# Side-chain changes in an antibody Fv against a MoaD/ThiS family protein

The target is a bacterial MoaD/ThiS family protein: MRVTTKLFAVLRQGRSDIDALDLPEGATVGDIVTKLGIPGNEVTLIFVNGRRADRATRLADGDSVALFPPVGGG

The starting Fv, with heavy (HC) and light (LC) chains each numbered sequentially: VH: QVQLQQSGAELVRPGTSVKVSCKASGYSFTYDFAQWIKQRPGQGLEWIGVIIPIADDTDYNANFKGKATLTADKSSSIVYMQLSSLTSDDSAVYFCARLDLEDDRLIDYWGQGTTLTVSS VL: DVVMTQTPLSLPVSLGDQASISCSSSQSNLLLGSNAKRHWYLQKPGQSPKLLIYKVSNRFSGVPDRFSGSGSGTYFTLKISRVEAEDLGVYFCSQQFFDIFTFGGGTKLEIK

In silico complex, binder last:
């Protein structure tokens, strides 16, 4: 399955802002975080298709995933 | 209840800069996204960019990089757009619009618009 | 790089007519295009734009049911079943991808 991700603020450093990722069926947001090499404690806010989510959230083909760093962090 | 109040009309000379403000009142967004949109007389809408104050993050339409700079005062719920190196092409009405990212529906909150006239 | 093309640019009507406005987006990437949200706005003279239809077919709060949206992929349409005087103004289609917006050039709905 294919999903689109957007990284906000400091998460973009050393990475693409927007990326299309191929993932196995049944993949979660946590699998994106791992695939992109982002330490788990650096992602605190997650949206899937504009709705609040967490790292355990299962993804479907065509999903849009927004990842933010901790609130107030630069 | 929700009100977005923009600063007043501006008449400025070419080559100068101007700063427009947008203050939100009557609501509390969970995750505030402040958009800026340009409309030249009798023409369509152009997206300028967005500022996300809580994430200290901005993104710009490529056509406005170097022209527009977005900043925010998080404590007062005011966002600003500065336009630099003004020319007559910058004469337009500028709208702010503010959204809450947590709700996947668009919330239609637009300011009243700020008219900028760059007089040669 | 997305261009939104609205048709027609001007739509003269008599009150009570049906009206139809179309919009298409240029896509350089079909996967990114399928992730985009597509909306309709109305700007009445001297006013700020107001949301009418979001995500192709959903009417925003307070929008009369004579407005409807439909479409799939990069092509989508706004219809007004019976035009009233309060419906006159400029209609804009838009595409939203995350926090990035693109607007069409507008369609002026006006009296013949």
């Amino acid at each position: 399955m294919r999903v689109t991700t957007k990284l906000f603020a400091v998460l973009r450093q050393g990475r693409s802002d927007i990326d299309a990722l191929d993932l196995p069926e049944g993949a979660t947001v946590g699998d994106i975080v791992t695939k992109l090499g982002i330490p788990g404690n650096e992602v605190t806010l997650i949206f899937v298709n504009g709705r609040r989510a967490d790292r355990a959230t299962r993804l479907a083909d065509g999903d849009s995933v927004a990842l933010f760093p901790p609130v107030g962090g630069g | 209840q929700v009100q977005l109040q923009q600063s007043g009309a501006e008449l400025v000379r070419p080559g100068t800069s101007v700063k427009v403000s947008c203050k939100a009142s009557g609501y509390s967004f969970t995750y505030d996204f402040a958009q800026w949109i340009k409309q030249r007389p009798g023409q369509g809408l152009e997206w300028i960019g967005v500022i996300i104050p809580i994430a200290d993050d901005t993104d710009y339409n490529a056509n406005f990089k170097g022209k527009a700079t977005l900043t925010a005062d998080k404590s007062s719920s005011i966002v600003y757009m500065q336009l630099s190196s003004l020319t007559s092409d910058d004469s337009a009405v500028y709208f702010c619009a503010r959204l809450d990212l947590e709700d996947d529906r668009l919330i239609d909150y637009w300011g009243q618009g700020t008219t900028l006239t760059v007089s040669s | 790089d997305v261009v939104m093309t609205q048709t027609p640019l001007s739509l003269p009507v008599s009150l009570g007519d049906q009206a139809s406005i179309s919009c298409s987006s240029s896509q350089s990437n079909l996967l990114l295009g399928s992730n985009a949200k597509r909306h309709w706005y109305l700007q009445k003279p001297g006013q700020s734009p107001k949301l009418l239809i979001y995500k192709v077919s959903n009417r925003f709060s307070g929008v009369p049911d004579r407005f409807s949206g439909s479409g799939s992929g990069t092509y989508f349409t706004l219809k007004i079943s019976r035009v009233e005087a309060e419906d006159l103004g400029v209609y804009f289609c838009s595409q939203q991808f995350f926090d990035i917006f693109t607007f069409g050039g507008g369609t002026k709905l006006e009296i013949k």

All structures and effects on binding described here are computed rather than measured.

1. Changing LC Asp99 to Arg, in CDR-L3, is expected to reduce affinity sharply. The aspartate forms a salt bridge with target Lys6 and rests against target Phe8. The mutant cannot be placed reliably on the target, so its contacts are unknown, but the likely trouble is a long, positive side chain facing a lysine. The starting design stays.

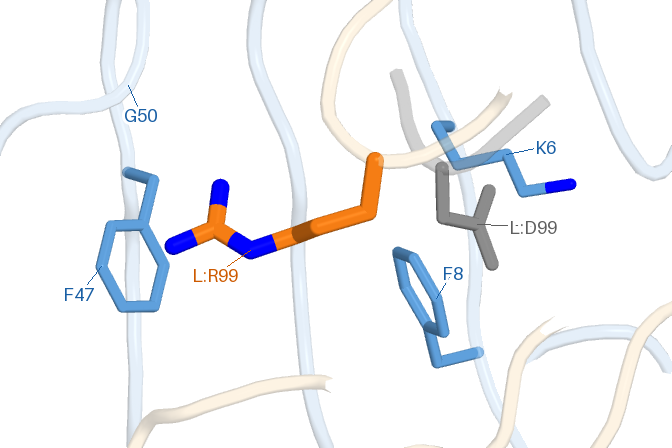
LC Asp99 to Arg, with the old side chain in gray, the new one in orange, and target Lys6, Phe8, Phe47 and Gly50 in blue. Here and below, any dashes link polar atoms that lie close in one sampled model; the description keeps to bonds found in a majority of the models.

2. With HC Ile52 to Leu and LC Lys37 to Ala, predicted binding is essentially unchanged. HC residue 52, in CDR-H2, trades target Phe8 for Phe68, plausibly an even hydrophobic exchange. LC residue 37, in CDR-L1, has no steady partner before or after. HC Ala55 loses touch with target Phe68, and LC Asn35 loses its hydrogen bond to target Ser64. Neither change is kept.

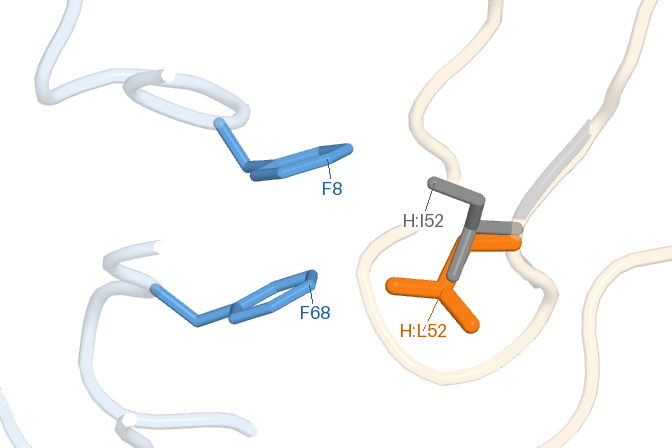
HC Ile52 to Leu, beside target Phe8 and Phe68.

3. The pairing of HC Ala55 to Tyr and HC Arg105 to Met is strongly favored by the calculation. The alanine, in CDR-H2, reaches only target Phe68. Tyrosine spreads across target Ala9, Phe68, Pro69 and Val71 and hydrogen-bonds to the Pro69 backbone, while HC Phe33 picks up target Phe8. A ring with a polar tip suits a nonpolar patch with exposed backbone. HC residue 105, in CDR-H3, has no stable contact in either form, so the tyrosine is the likelier cause, though it is not tested alone. Both changes are carried forward.

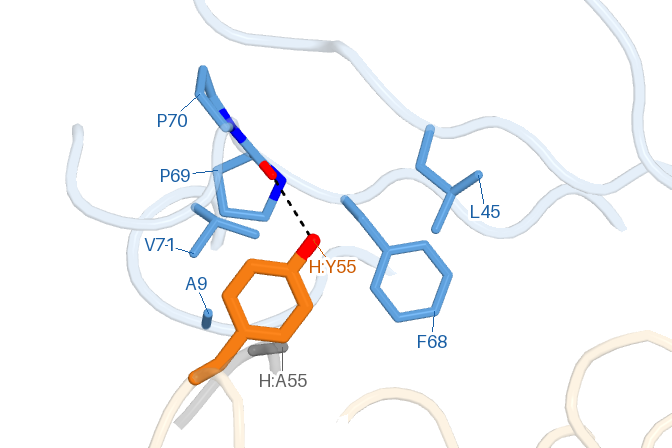
HC Ala55 to Tyr, among target Ala9, Leu45, Phe68, Pro69, Pro70 and Val71.

4. HC Asp103 to Gly, in CDR-H3, is predicted to be neutral. The aspartate only grazes target Gly50, and glycine makes no lasting contact, which suggests that the carboxylate contributes little. HC Tyr31 gains contact with target Val71, but the best design so far stands.

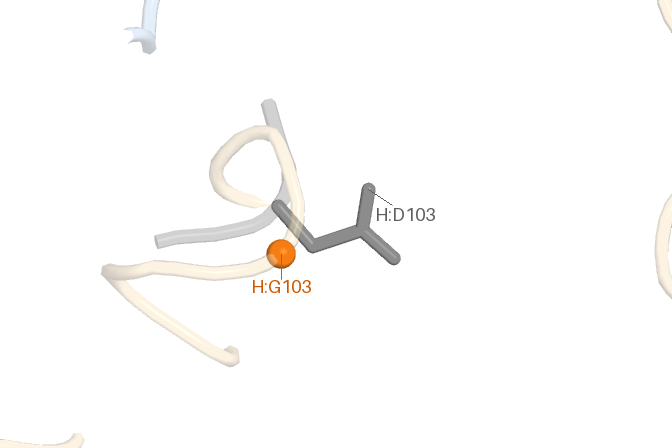
HC Asp103 to Gly, with no target residue near enough to draw.

5. Combining HC Leu101 to Phe with LC Phe98 to Leu is expected to reduce affinity. In CDR-H3, the new phenylalanine meets target Phe47 and Phe68 just as the leucine does. In CDR-L3, LC Phe98 lies across the target's strands at Thr4, Thr5, Lys6, Ser64, Val65 and Ala66, whereas leucine retains only Lys6, Ser64 and Ala66. LC Phe97 gains target Ser64. Losing a broad, flat ring from the sheet may explain the result, although the changes are not separated. Both are dropped.

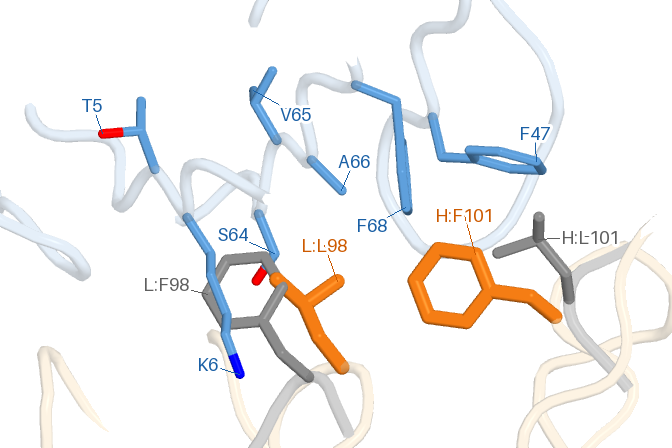
LC Phe98 to Leu and HC Leu101 to Phe, with target Thr5, Lys6, Phe47, Ser64, Val65, Ala66 and Phe68.

6. For LC Phe97 to Leu, predicted binding is about the same. This CDR-L3 residue gives up target Thr4 but holds on to Ile18. Meanwhile LC Asn35 reaches target Thr4, LC Leu32 meets target Ile18, and HC Tyr31 meets target Val71, so other residues may make up for the missing ring. The phenylalanine stays.

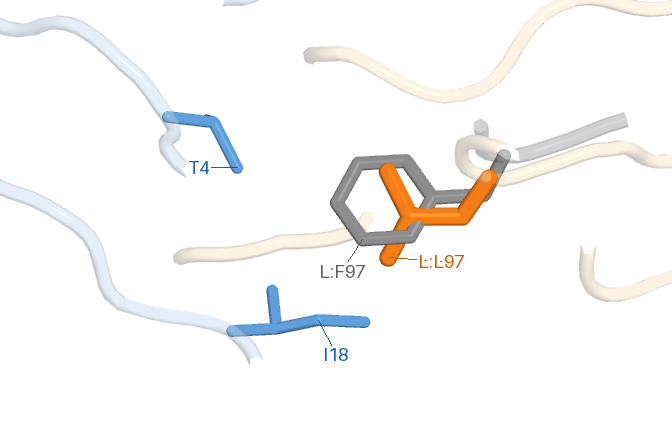
LC Phe97 to Leu, next to target Thr4 and Ile18.

7. The calculation is indifferent to LC Asn29 to Leu. Neither side chain engages the target from this part of CDR-L1, so the added hydrophobic surface presumably has nothing to cover. The change is not adopted.

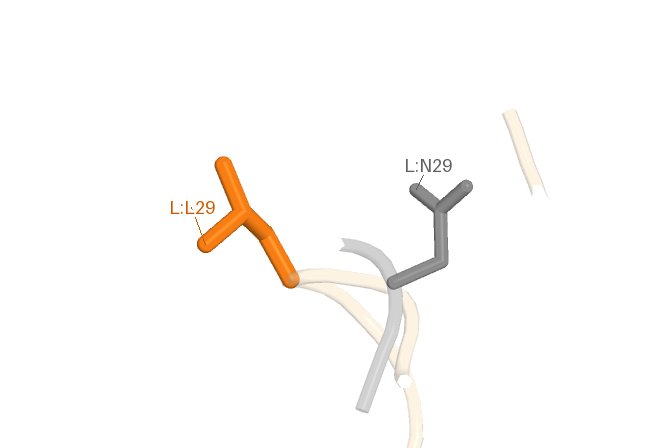
LC Asn29 to Leu, with the old binder superposed on the new pose and no target residue in drawing range.

8. Together, HC Phe33 to Tyr and HC Thr58 to Glu are predicted to be neutral. The phenylalanine, in CDR-H1, sits against target Phe8 and Phe68, while tyrosine holds neither steadily. In CDR-H2, the threonine has no regular partner and glutamate merely brushes target Arg12. The contacts do not explain why the lost aromatic packing costs so little. Neither change goes forward.

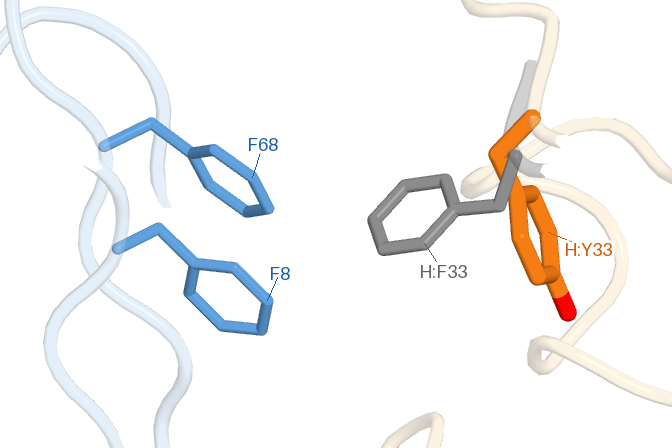
HC Phe33 to Tyr, shown with target Phe8 and Phe68.

9. A mutant carrying HC Leu101 to Tyr and LC Ile100 to Arg is expected to leave affinity much as it is. The tyrosine keeps target Phe47 but loses Phe68. In CDR-L3, the isoleucine skims target Lys6 and Ile18, and arginine skims only Lys6. HC Tyr31 gains target Val71, while LC Lys55 comes near the similarly charged target Arg51. Small gains and losses may cancel, and the mutant is set aside.

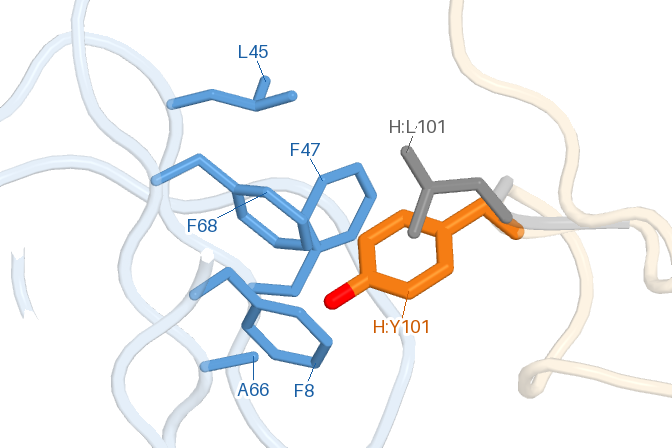
HC Leu101 to Tyr, with target Phe8, Leu45, Phe47, Ala66 and Phe68.

10. LC Asn35 to Ser leaves predicted binding effectively unchanged. In the best design so far, this CDR-L1 asparagine has only glancing contact with target Gly62, Asp63 and Ser64. Serine hydrogen-bonds to the target's Gly62 backbone, but that may do little more than replace a bond to water. The asparagine is retained.

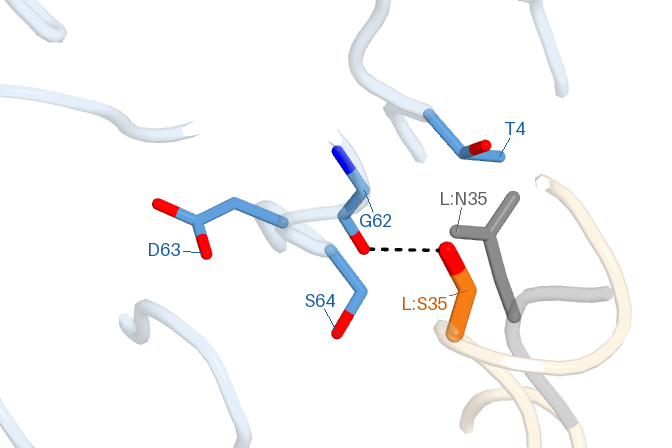
LC Asn35 to Ser, near target Thr4, Gly62, Asp63 and Ser64.

11. With HC Ile54 to Val and HC Leu101 to Thr, predicted binding is improved. Valine preserves the CDR-H2 contact with target Val71, and threonine keeps target Phe47 while releasing Phe68. HC Met105 now settles against target Phe47, and HC Tyr31 against target Val71. The smaller side chains may let their neighbors approach, but neither change can be credited alone. This becomes the best design so far.

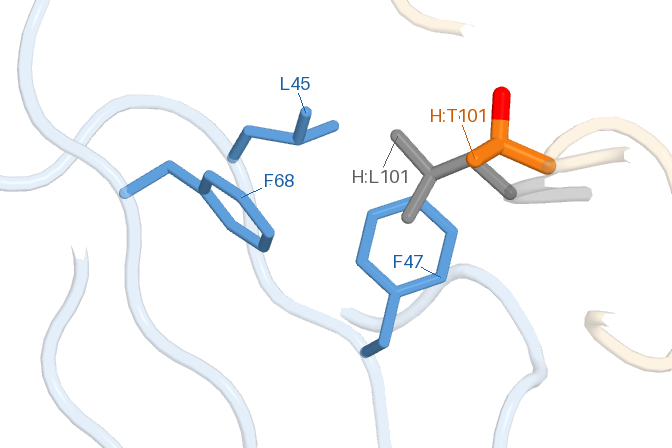
HC Leu101 to Thr, beside target Leu45, Phe47 and Phe68.

12. Repeated on this background, HC Asp103 to Gly is predicted to be neutral. Aspartate and glycine alike make only marginal contact with target Gly50 and Arg51, so the side chain again seems dispensable. Elsewhere LC Asn35 rests on target Gly62, and HC Asp59 approaches another acid, target Asp17. The change is not kept.

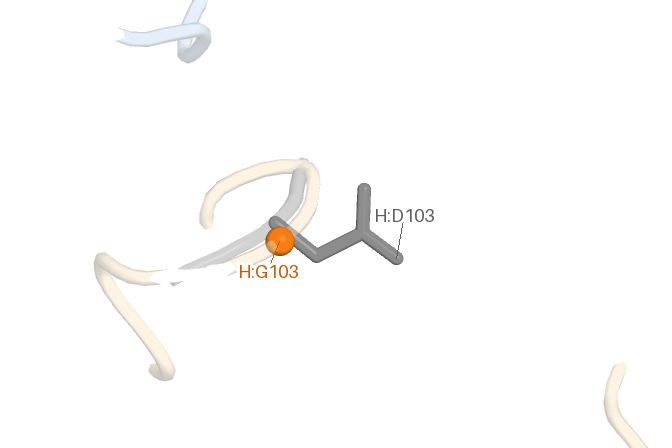
HC Asp103 to Gly on the updated design, with no target residue close enough to show.

13. The combination of HC Tyr55 to Lys and HC Asp59 to Asn is strongly disfavored by the calculation. It strips CDR-H2 of the ring that covers target Ala9, Phe68, Pro69 and Val71 and bonds to the Pro69 backbone, and also of the charge that pairs with target Lys6. No trustworthy binding mode emerges for the mutant. Either loss could be responsible, and both changes are discarded.

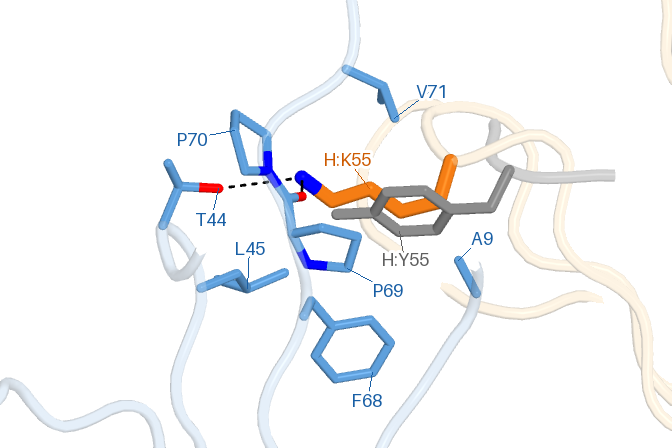
HC Tyr55 to Lys, with target Ala9, Thr44, Leu45, Phe68, Pro69, Pro70 and Val71.

14. Changing LC Lys37 to Leu is expected to enhance affinity. By now the lysine hydrogen-bonds to the backbone of target Asn49. Leucine lies against that residue instead, and LC Lys55, in CDR-L2, takes over the hydrogen bonding. Main-chain hydrogen bonds also appear between HC Asp103 and target Arg52, and between HC Met105 and target Gly50. Since the earlier mutant with alanine here is neutral, the gain may depend on leucine's nonpolar bulk, or on the altered HC, to seat the loops. The leucine joins the best design so far.

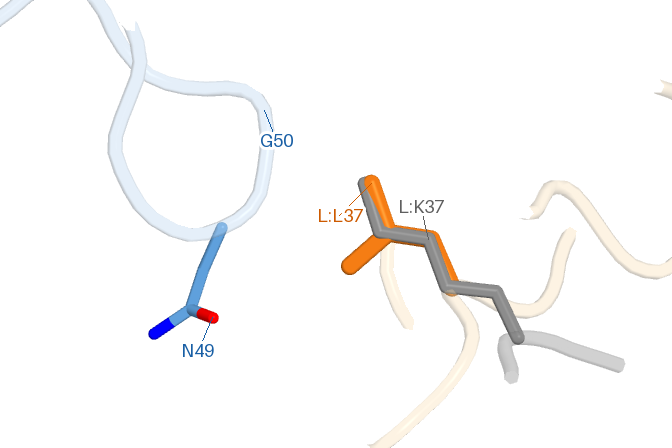
LC Lys37 to Leu, next to target Asn49 and Gly50.

15. Together, HC Phe33 to Arg and HC Asp103 to Ser are predicted to be highly deleterious. Arginine keeps target Phe68 but loses Phe8, and serine fails to maintain the main-chain bond to target Arg52. Tyrosine at HC position 33 sheds more packing without evident cost, so a charge among the target's rings is the more plausible problem there. The serine may also matter, because glycine is tested only before that bond forms. Neither change is retained.

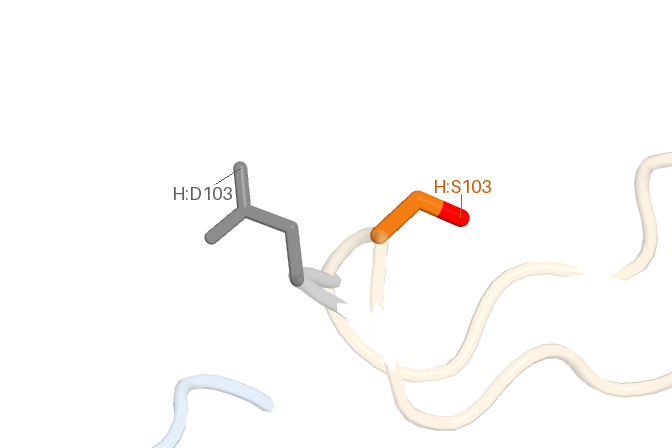
HC Asp103 to Ser, with the old binder overlaid on the new pose and no target residue near enough to draw.

16. When LC Ser34 to Val accompanies LC Phe98 to Leu, predicted binding is reduced. The CDR-L1 serine touches target Thr4 and hydrogen-bonds to target Ser64, whereas valine, with no hydroxyl, just grazes target Gly62. Leucine again relinquishes target Thr4, Thr5 and Val65. LC Phe97 exchanges target Ile18 for Ser64, and LC Lys55 loses its bond to target Asn49. A second setback involving this leucine suggests that the ring matters, though the valine may share the blame. The mutant is dropped.

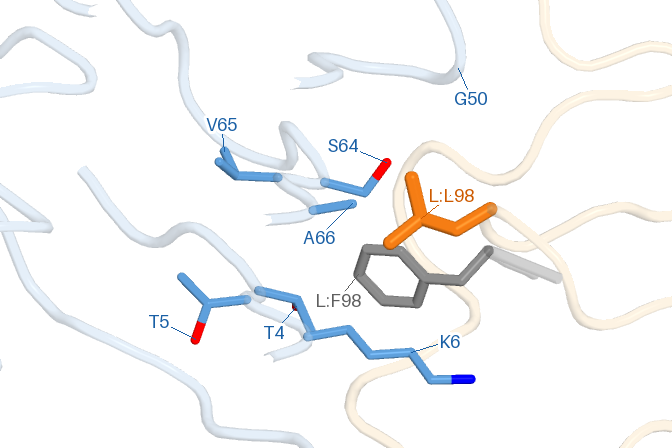
LC Phe98 to Leu, with target Thr4, Thr5, Lys6, Gly50, Ser64, Val65 and Ala66.

The best design overall carries HC Ile54 to Val, HC Ala55 to Tyr, HC Leu101 to Thr, HC Arg105 to Met and LC Lys37 to Leu. Its predicted binding is greatly improved over the start, and its interface is modelled with confidence.

Its sequence: VH: QVQLQQSGAELVRPGTSVKVSCKASGYSFTYDFAQWIKQRPGQGLEWIGVIIPVYDDTDYNANFKGKATLTADKSSSIVYMQLSSLTSDDSAVYFCARLDTEDDMLIDYWGQGTTLTVSS VL: DVVMTQTPLSLPVSLGDQASISCSSSQSNLLLGSNALRHWYLQKPGQSPKLLIYKVSNRFSGVPDRFSGSGSGTYFTLKISRVEAEDLGVYFCSQQFFDIFTFGGGTKLEIK

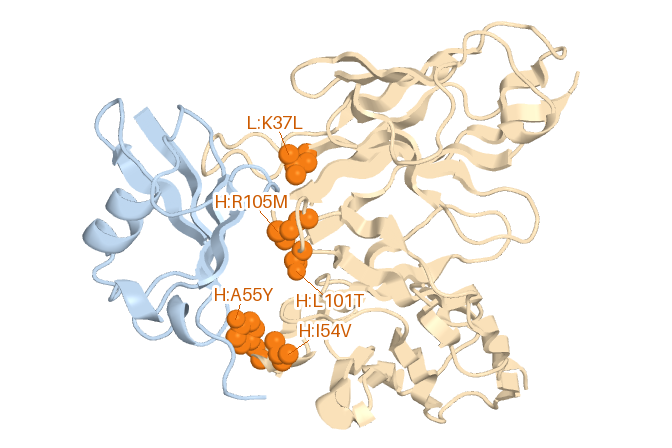
The final complex, with the target in pale blue, the binder in pale orange and the side chains that differ from the start as orange spheres.

Against this target, the predictions favor aromatic side chains on the nonpolar patches and the sheet. HC Tyr55 covers target Ala9, Pro69 and Val71 while bonding to the backbone, and LC Phe98 spans the strands around target Lys6 and Ser64. HC position 33, facing target Phe8 and Phe68, accepts phenylalanine or tyrosine. Bulk is not needed everywhere: the favored combination has a compact valine at HC position 54 and threonine at HC position 101, with HC Met105 sharing target Phe47.

Around this packing, the favored design meets positive charges with acids. LC Asp99 and HC Asp59 pair with target Lys6, HC Asp57 with target Arg12, and HC Asp104 with target Arg51, although only LC Asp99 is tested alone. Along the target's Asn49 to Arg52 loop, the calculation prefers leucine at LC position 37, accompanied by main-chain hydrogen bonds from CDR-H3.

The predictions argue most directly against reversing the charge opposite target Lys6. From paired changes, they also caution against positive residues at HC positions 33 and 55, neutralizing HC Asp59, and shrinking LC Phe98. The changes tried at LC positions 29, 35 and 97 offer no predicted gain.